Side-chain swaps in a minibinder against Enterococcus TrmO

The target is the tRNA (N6-threonylcarbamoyladenosine(37)-N6)-methyltransferase TrmO from Enterococcus.

Target sequence: MEIKEIGKVKQTDAGVYLELLPEYQDGLIGLDDFSHLYVLYWFHHLDIPELRGTTVSKPYTNGPEELGTFATRGPVRPNPIALSAAKITSIQGNKVYLEYQDAEDNSPILDIKPYTASSDVLETFQGPEWCAHWPQSFERSGNFDWGAEFNFSE

Starting binder sequence: SEAELARALKIALISTARMQNEPTKFAALQQVGNVLDKHLSDRIAIRAAKNAARTLKRNGVREGHEDFIDFIERYYGDEVDLEEYR

The two are predicted to dock like this:
Amino acid sequence: MEIKEIGKVKQTDAGVYLELLPEYQDGLIGLDDFSHLYVLYWFHHLDIPELRGTTVSKPYTNGPEELGTFATRGPVRPNPIALSAAKITSIQGNKVYLEYQDAEDNSPILDIKPYTASSDVLETFQGPEWCAHWPQSFERSGNFDWGAEFNFSE
Amino acid sequence: SEAELARALKIALISTARMQNEPTKFAALQQVGNVLDKHLSDRIAIRAAKNAARTLKRNGVREGHEDFIDFIERYYGDEVDLEEYR
């Protein structure tokens, strides 16, 4: 199984954008009618066998003693894939400009998908008690003390 | 080799310290720290962390490197003084 890099994340003084390889530019047709997308990108500096072997840990201060990697969104995992929502500000040629993007400059892009209500809005959901106090939306996440939520002891 | 792993983890630490998203950054710092402790002797792991801190300071990475320094001091205790790298 192979995954193709389709472009790079660019962090510049002029803004942050997804720059696709020319052969994938036509894949952007119609995307400008959406306000938001998901970016799947690669944490290429965490692509280390010893990090990719991580399957169980105790990452959260208030969490269970053992938590599987797939019950977390942390970047250290068997496949260091990031999933990040972003607001589209414009599309120009092979470049998709975003309001904000977490990825480090030159991060490889694996895929892009539009944010849609039919796929991405859950009218109800439940999570475990230990994270019930976390911000309840992406936009509110910046006003939270995330440092206190992570366990820095073994 | 232990030396090759230490160099790779130094780069990983620098990358995590530069992350803008706090839950991702803190998850990465915690996870890389666990791998450092599991696979490297304390002496080698501390040296890799100090080298990462020096690189971050020289490159002017201010916000992320303070979180990294705080993490290392929590992980290895007060026997590690990284004040000169803040």
């Amino acid at each position: 199984m192979e995954i193709k890099e389709i472009g790079k994340v660019k962090q510049t003084d002029a803004g942050v954008y997804l720059e696709l390889l020319p052969e994938y530019q036509d894949g952007l047709i119609g995307l400008d009618d959406f306000s938001h997308l998901y970016v799947l990108y690669w944490f290429h500096h965490l692509d280390i066998p010893e990090l990719r072997g991580t399957t169980v840990s105790k990452p959260y201060t208030n969490g269970p003693e053992e938590l599987g990697t797939f019950a977390t969104r942390g970047p250290v995992r068997p496949n260091p894939i990031a999933l990040s929502a972003a607001k589209i500000t414009s599309i120009q040629g092979n470049k998709v400009y975003l309001e904000y993007q977490d990825a480090e400059d030159n991060s490889p892009i694996l895929d892009i998908k539009p944010y849609t209500a039919s796929s991405d809005v859950l009218e109800t959901f439940q999570g475990p008690e230990w994270c019930a106090h976390w911000p309840q939306s992406f936009e509110r996440s910046g006003n939270f003390d995330w440092g206190a939520e992570f366990n820095f002891s073994e | 080799s232990e030396a090759e792993l230490a160099r790779a983890l130094k780069i990983a630490l620098i990358s995590t310290a530069r992350m803008q998203n706090e839950p991702t950054k803190f998850a990465a710092l915690q996870q890389v720290g666990n791998v450092l402790d599991k696979h490297l002797s304390d002496r080698i792991a501390i040296r890799a962390a100090k080298n990462a801190a020096r690189t971050l300071k020289r490159n002017g990475v201010r916000e992320g490197h303070e979180d990294f320094i705080d993490f290392i001091e929590r992980y290895y205790g007060d026997e590690v003084d990284l004040e000169e790298y803040r």

All structures here are computer models, so every effect on binding is a prediction rather than a measurement.

What does Q30A+Y75E do to the starting design, our first parent? The mutant underperforms in silico. The binder's Gln30 normally hydrogen-bonds to the backbone of target Asn151, which an alanine side chain cannot do, while binder Glu75 would put negative charge near target Glu154. Either could hurt, but the mutant cannot be placed reliably on the target.

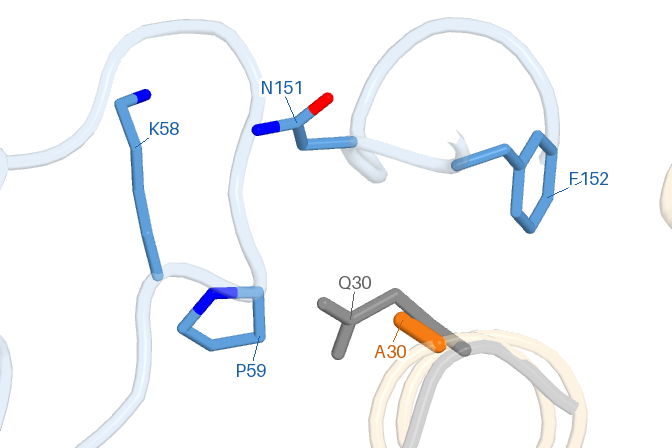
Q30A near target Asn151 and Phe152, with the old side chain gray, the new one orange and target residues blue. Here and below, any dashes link polar atoms that lie close in one sampled model; the text counts only contacts that most of the models share.

How does Q31L+V32M compare with the same parent? It underperforms badly in silico and has no dependable binding geometry. Leucine cannot reproduce the hydrogen bond from binder Gln31 to the backbone of target Val76, and methionine may be too long where binder Val32 meets target Leu51.

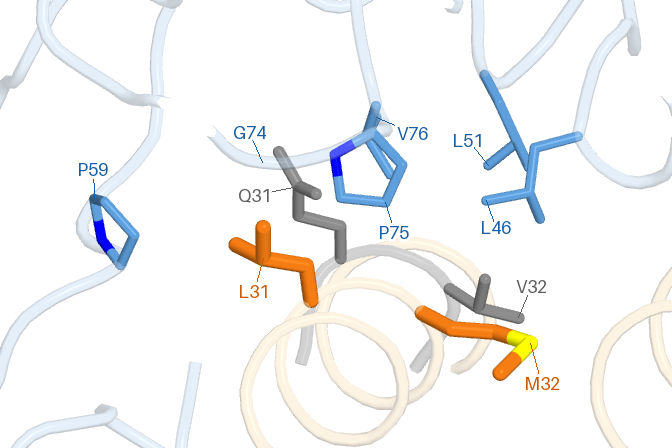
Q31L+V32M with target Leu51, Gly74, Pro75 and Val76.

What happens with P23R+Y75R? This mutant outperforms the start in silico and becomes the parent. Binder Arg23 keeps proline's contacts with target Trp146 and Phe150, whose rings can suit arginine's flat, charged tip. Binder Arg75 rests against target Glu154, which tyrosine only grazed, suggesting a helpful charge match. Binder Asn21 also gains a hydrogen bond to target Asp102. Neither swap can be credited alone.

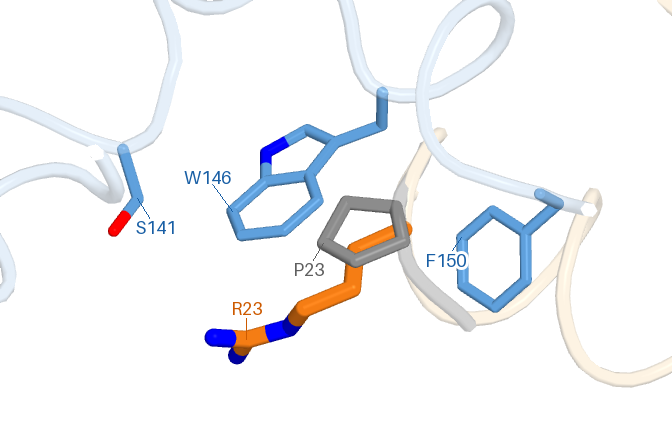
P23R beside target Trp146 and Phe150.

Where does N21F+D37N rank? In silico, it underperforms the new parent by a wide margin. Phenylalanine removes the polar group with which binder Asn21 bonds to target Asp102, whereas binder Asp37 has no lasting target contact. That makes position 21 the likelier cause, though there is no trustworthy model of the mutant complex.

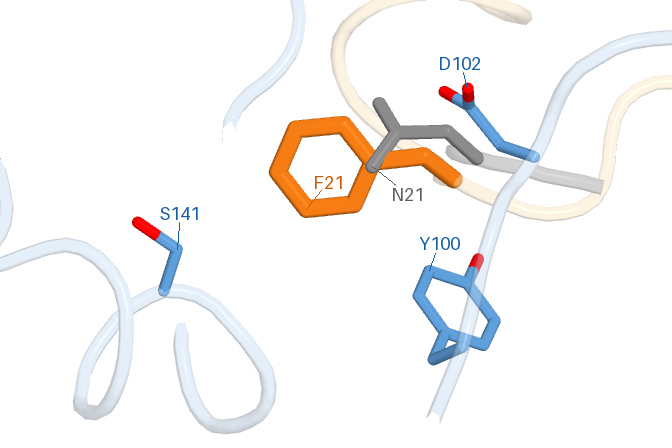
N21F near target Tyr100 and Asp102.

Does R23F+T24G help or hurt? The pair underperforms in silico. Binder Phe23 keeps arginine's partners and also reaches target Arg73 and Trp134. But where binder Thr24 sat against target Phe43 and Pro75, glycine only brushes the proline, and binder Asn21 loses its hydrogen bond. The wider reach apparently fails to offset these losses, and glycine may also loosen the helix.

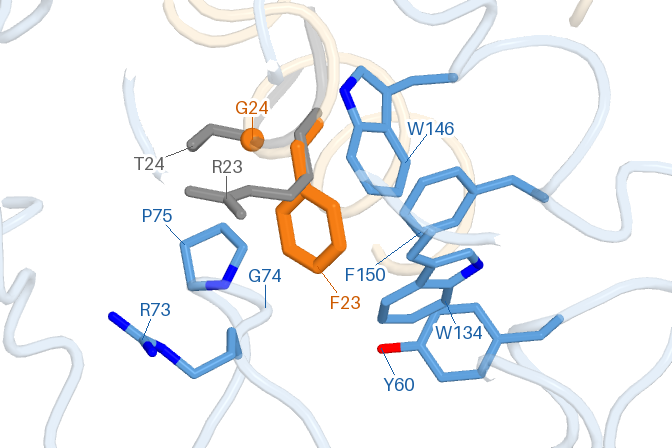
R23F+T24G among target Arg73, Pro75, Trp134, Trp146 and Phe150.

What comes of A12L+E22D? It underperforms heavily in silico, leaving its placement uncertain. Binder Ala12 lightly touches target His45, Leu46, Ile48 and Leu51, a space that leucine may overfill. Binder Glu22 lies against target Trp146, and aspartate keeps its charge with a shorter reach.

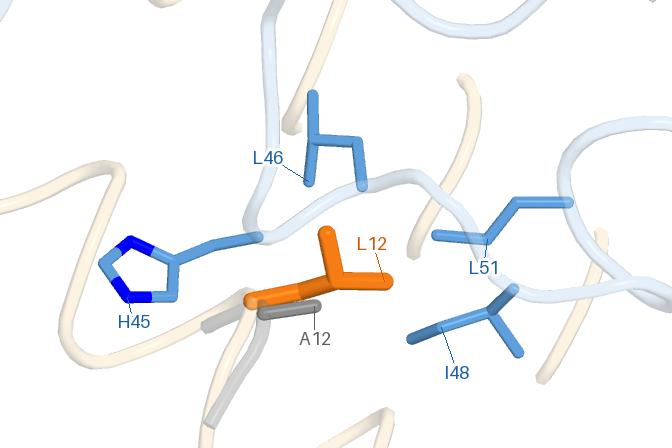
A12L, overlaid on the parent's pose, among target His45, Leu46, Ile48 and Leu51.

How does the binder respond to F26I+F71I? It greatly underperforms the parent in silico. Binder Phe26 nestles against target Trp146, Gly147, Phe150 and Phe152, and binder Phe71 also meets that last ring. Isoleucine is hydrophobic too, but its short, branched shape probably covers this aromatic surface poorly. No convincing complex emerges to confirm this.

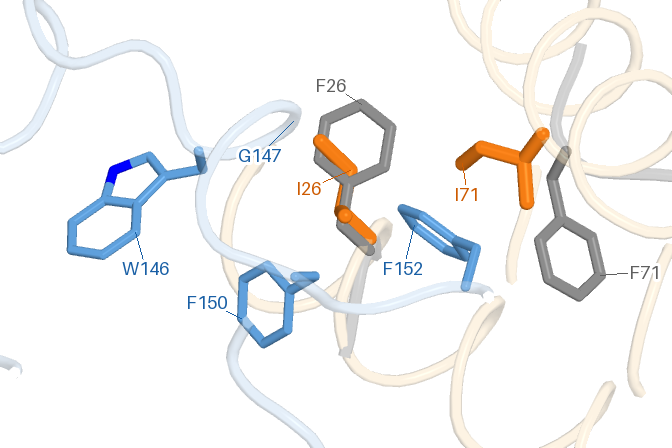
F26I+F71I with target Trp146, Gly147, Phe150 and Phe152.

What about S15D+N34K? This mutant underperforms severely in silico, with no settled position on the target. Binder Ser15 touches target His45 and hydrogen-bonds to target Glu104, so aspartate would set one acid against another. Repulsion is a plausible cause, although lysine at binder position 34, where asparagine skims target Glu154, may contribute.

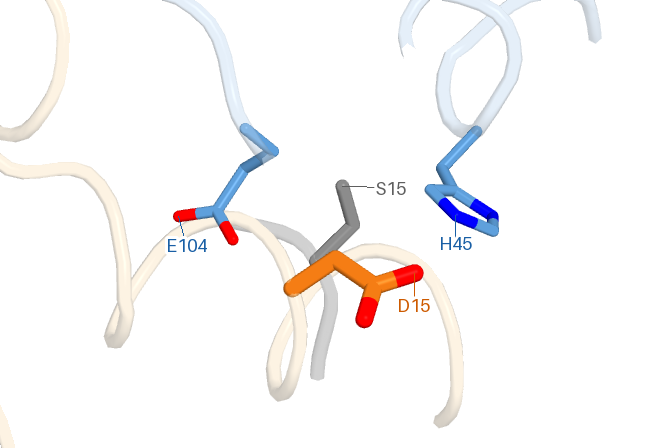
S15D beside target His45 and Glu104.

Which way does A8K+D42R move the design? It outperforms the parent in silico, and both swaps carry forward. Binder Lys8 leans on target Ile48 as alanine did, while binder position 42 makes no steady contact before or after. Elsewhere, binder Arg75 gains a hydrogen bond to the backbone of target Phe152, as binder Gln30 loses its own to target Asn151 and some packing slips. These contacts do not clearly explain the gain, though added positive charge may suit this acidic target.

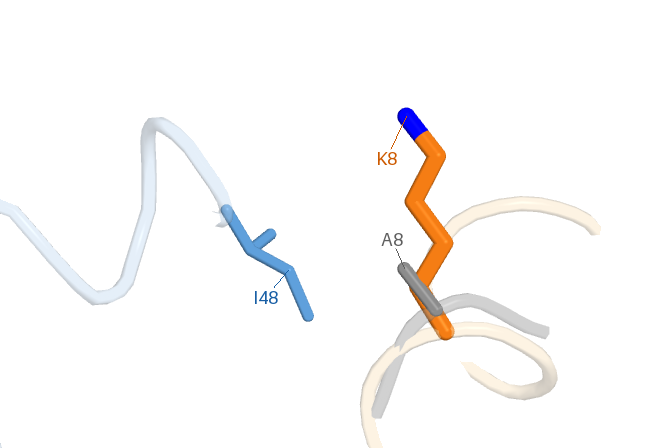
A8K next to target Ile48.

What is the effect of adding E22K+A28G? In silico the mutant outperforms its parent, which it now replaces. Binder Lys22 retains the contact with target Trp146 while reversing the charge. Binder Gly28 only grazes target Pro75, where alanine pressed against it, and binder Met19 now reaches that proline. Removing a methyl group may let the neighbors settle closer, but charge could also account for the gain.

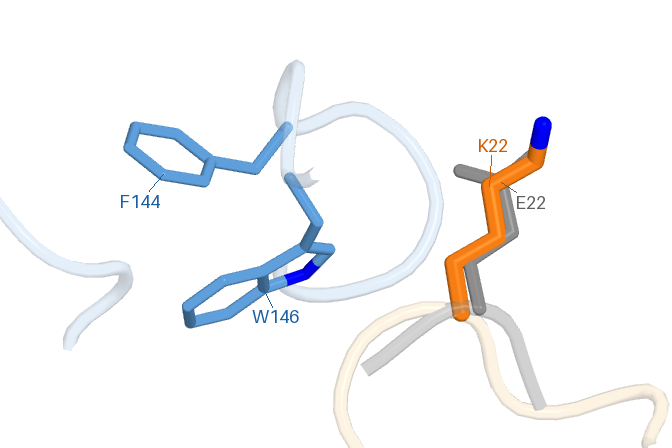
E22K near target Phe144 and Trp146.

How does Q20R+N34Q fare? It roughly ties with the parent in silico and is not kept. Binder Arg20 trades target Tyr100 for Gln11 and Asp102, preserving a hydrogen bond to the target's Gln101 backbone. Binder positions 30 and 34 lose their hydrogen bonds to the backbone of target Glu154, but binder Arg75 gains one there, and binder Arg18 forms a salt bridge with target Glu104. Gains and losses seem to cancel.

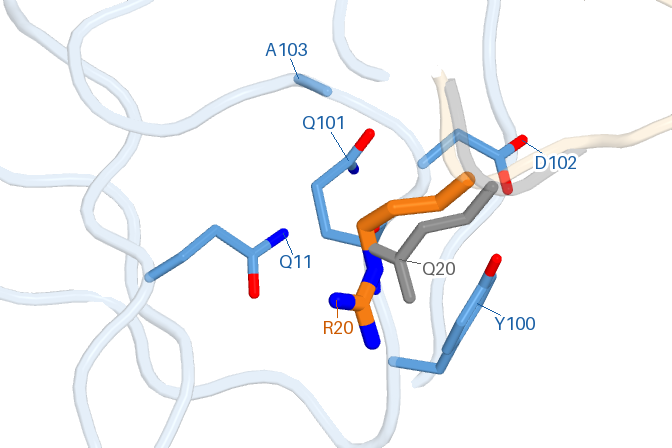
Q20R with target Gln11, Tyr100, Gln101 and Asp102.

What would you expect from I11E+F26M? The result is about level in silico, so the parent stays. Binder Ile11 hardly touches target His45, so little is lost when glutamate lets go. Binder Met26 keeps all of phenylalanine's partners, suggesting that a long, flexible side chain can follow this aromatic surface where isoleucine may not.

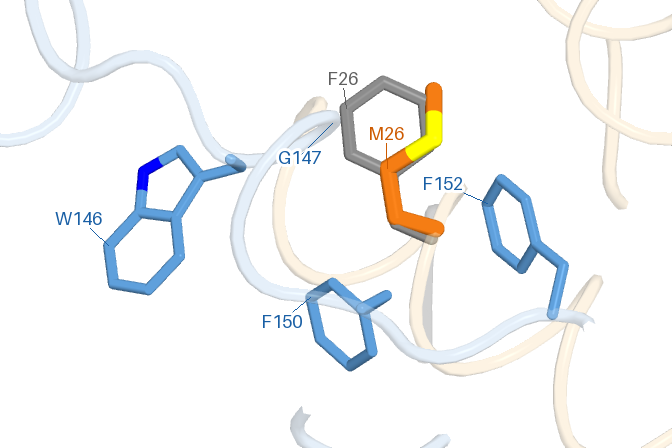
F26M against target Trp146, Gly147, Phe150 and Phe152.

Where does L9R+N34S land? It underperforms sharply in silico and yields no reliable complex. Arginine brings a charge to the greasy contact between binder Leu9 and target Leu51. Serine may also be too short to copy binder Asn34, which in this parent hydrogen-bonds to the backbone of target Glu154.

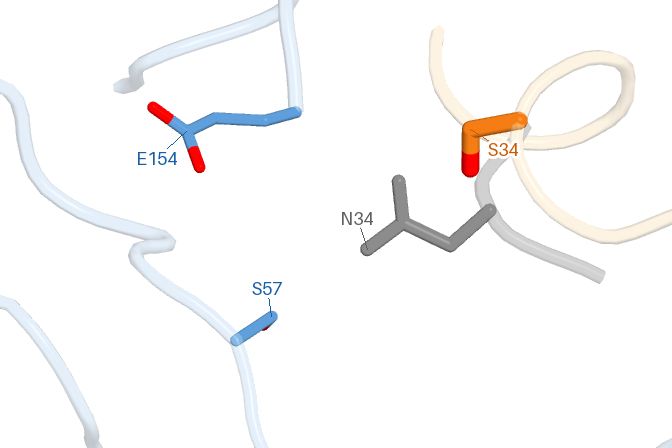
N34S, overlaid on the parent's pose, near target Ser57 and Glu154.

What follows from G28N+V32A? The mutant underperforms by a large margin in silico. Binder Asn28 presses on target Pro75, and binder Ala32 gives up valine's light touch on target Leu51 and Val76. Despite some new contacts elsewhere, binder Met19 leaves target Phe43 and Pro75, and binder Gln20 loses its bond to target Gln101. Bulk at position 28 may be displacing the binder's loop.

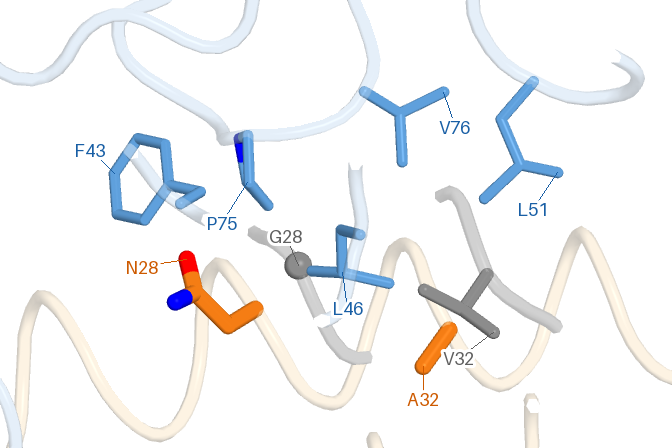
G28N+V32A among target Phe43, Leu51, Pro75 and Val76.

How does A12L+Q30T measure up? In silico it underperforms drastically, and its position on the target is unresolved. In the parent, Gln30 hydrogen-bonds to target Ser57 and the backbone of target Glu154, a span that threonine probably cannot cover. Leucine at binder position 12 again accompanies a large drop, which fits crowding near target His45 and Leu46 without proving it.

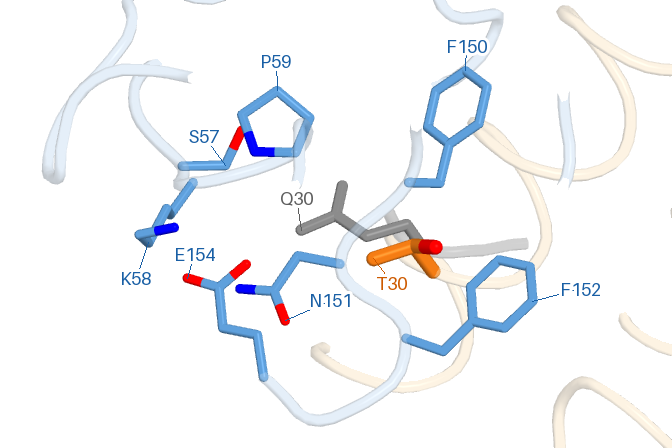
Q30T with target Ser57, Pro59 and Glu154.

What does Q31Y+F71V bring? It strongly underperforms in silico. Binder Tyr31 still touches target Val76 but loses glutamine's backbone hydrogen bond there and its contact with target Gly74. Binder Val71 meets target Phe152 with a smaller side chain, and binder Gln30 shifts from target Ser57 and Glu154 to Asn151. Both positions also changed in earlier large drops, so either could be responsible.

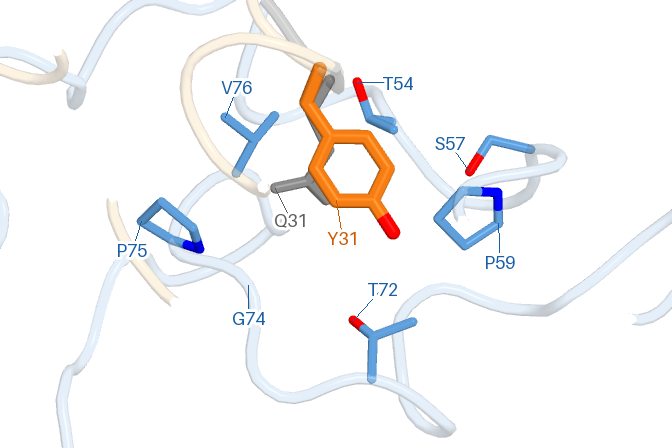
Q31Y near target Gly74, Pro75 and Val76.

How does F26M+G28A turn out? It underperforms in silico, and the parent stands. Binder Met26 again keeps phenylalanine's contacts. Binder Ala28 returns to target Pro75 as binder Met19 leaves it, and binder Gln30 loses its bond to target Ser57. Since F26M made little difference alongside I11E, alanine is the likelier cause.

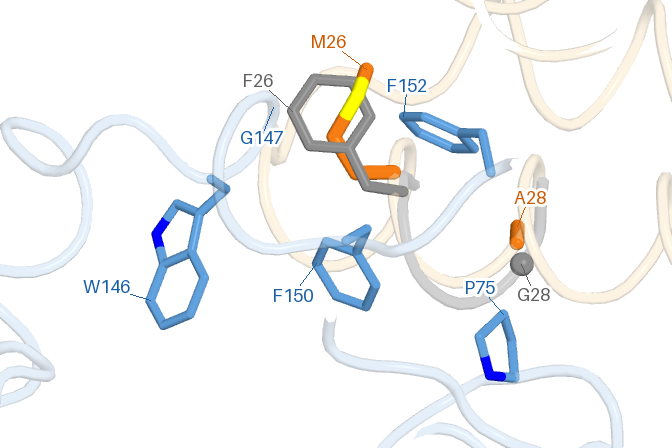
F26M+G28A with target Pro75, Trp146, Phe150 and Phe152.

The best design of the series carries A8K+E22K+P23R+A28G+D42R+Y75R. It far outperforms the start in silico, and its interface is modeled with confidence.

Final binder sequence: SEAELARKLKIALISTARMQNKRTKFAGLQQVGNVLDKHLSRRIAIRAAKNAARTLKRNGVREGHEDFIDFIERRYGDEVDLEEYR

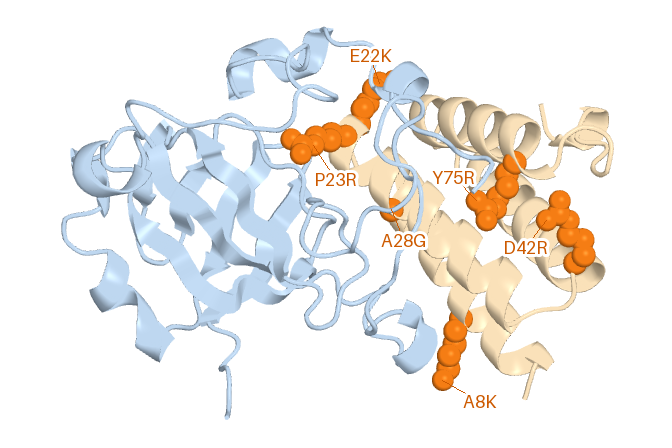
The final complex, with the target pale blue, the binder pale orange and side chains that differ from the start as orange spheres.

What, then, does this target want from a binder? Because the swaps come in pairs, preferences at single positions are inferences. The predictions favor broad hydrophobic cover for target Trp146, Phe150 and Phe152, supplied by binder Phe26 and Phe71, with methionine tolerated at 26. They also favor keeping binder Leu9 against target Leu51 and binder Thr24 against target Phe43 and Pro75. Neutral polar side chains supply much of the hydrogen bonding: binder Ser15 to target Glu104, binder Gln31 to the backbone of target Val76, and binder Gln30 and Asn34 to the backbone of target Glu154. Binder Asn21 likewise suits its place beside target Asp102.

Elsewhere on the binder, the predictions favor small residues where space looks tight, alanine at 12 and glycine at 28. Every improving mutant also adds positive charge, through lysine at 8 or 22 or arginine at 23, 42 or 75. The changes to avoid, by these predictions, are bulk at 12 or 28, an acid at 15 or 75, a charge at 9, short branched replacements for the rings at 26 and 71, and swaps that remove the amides at 21, 30 and 31.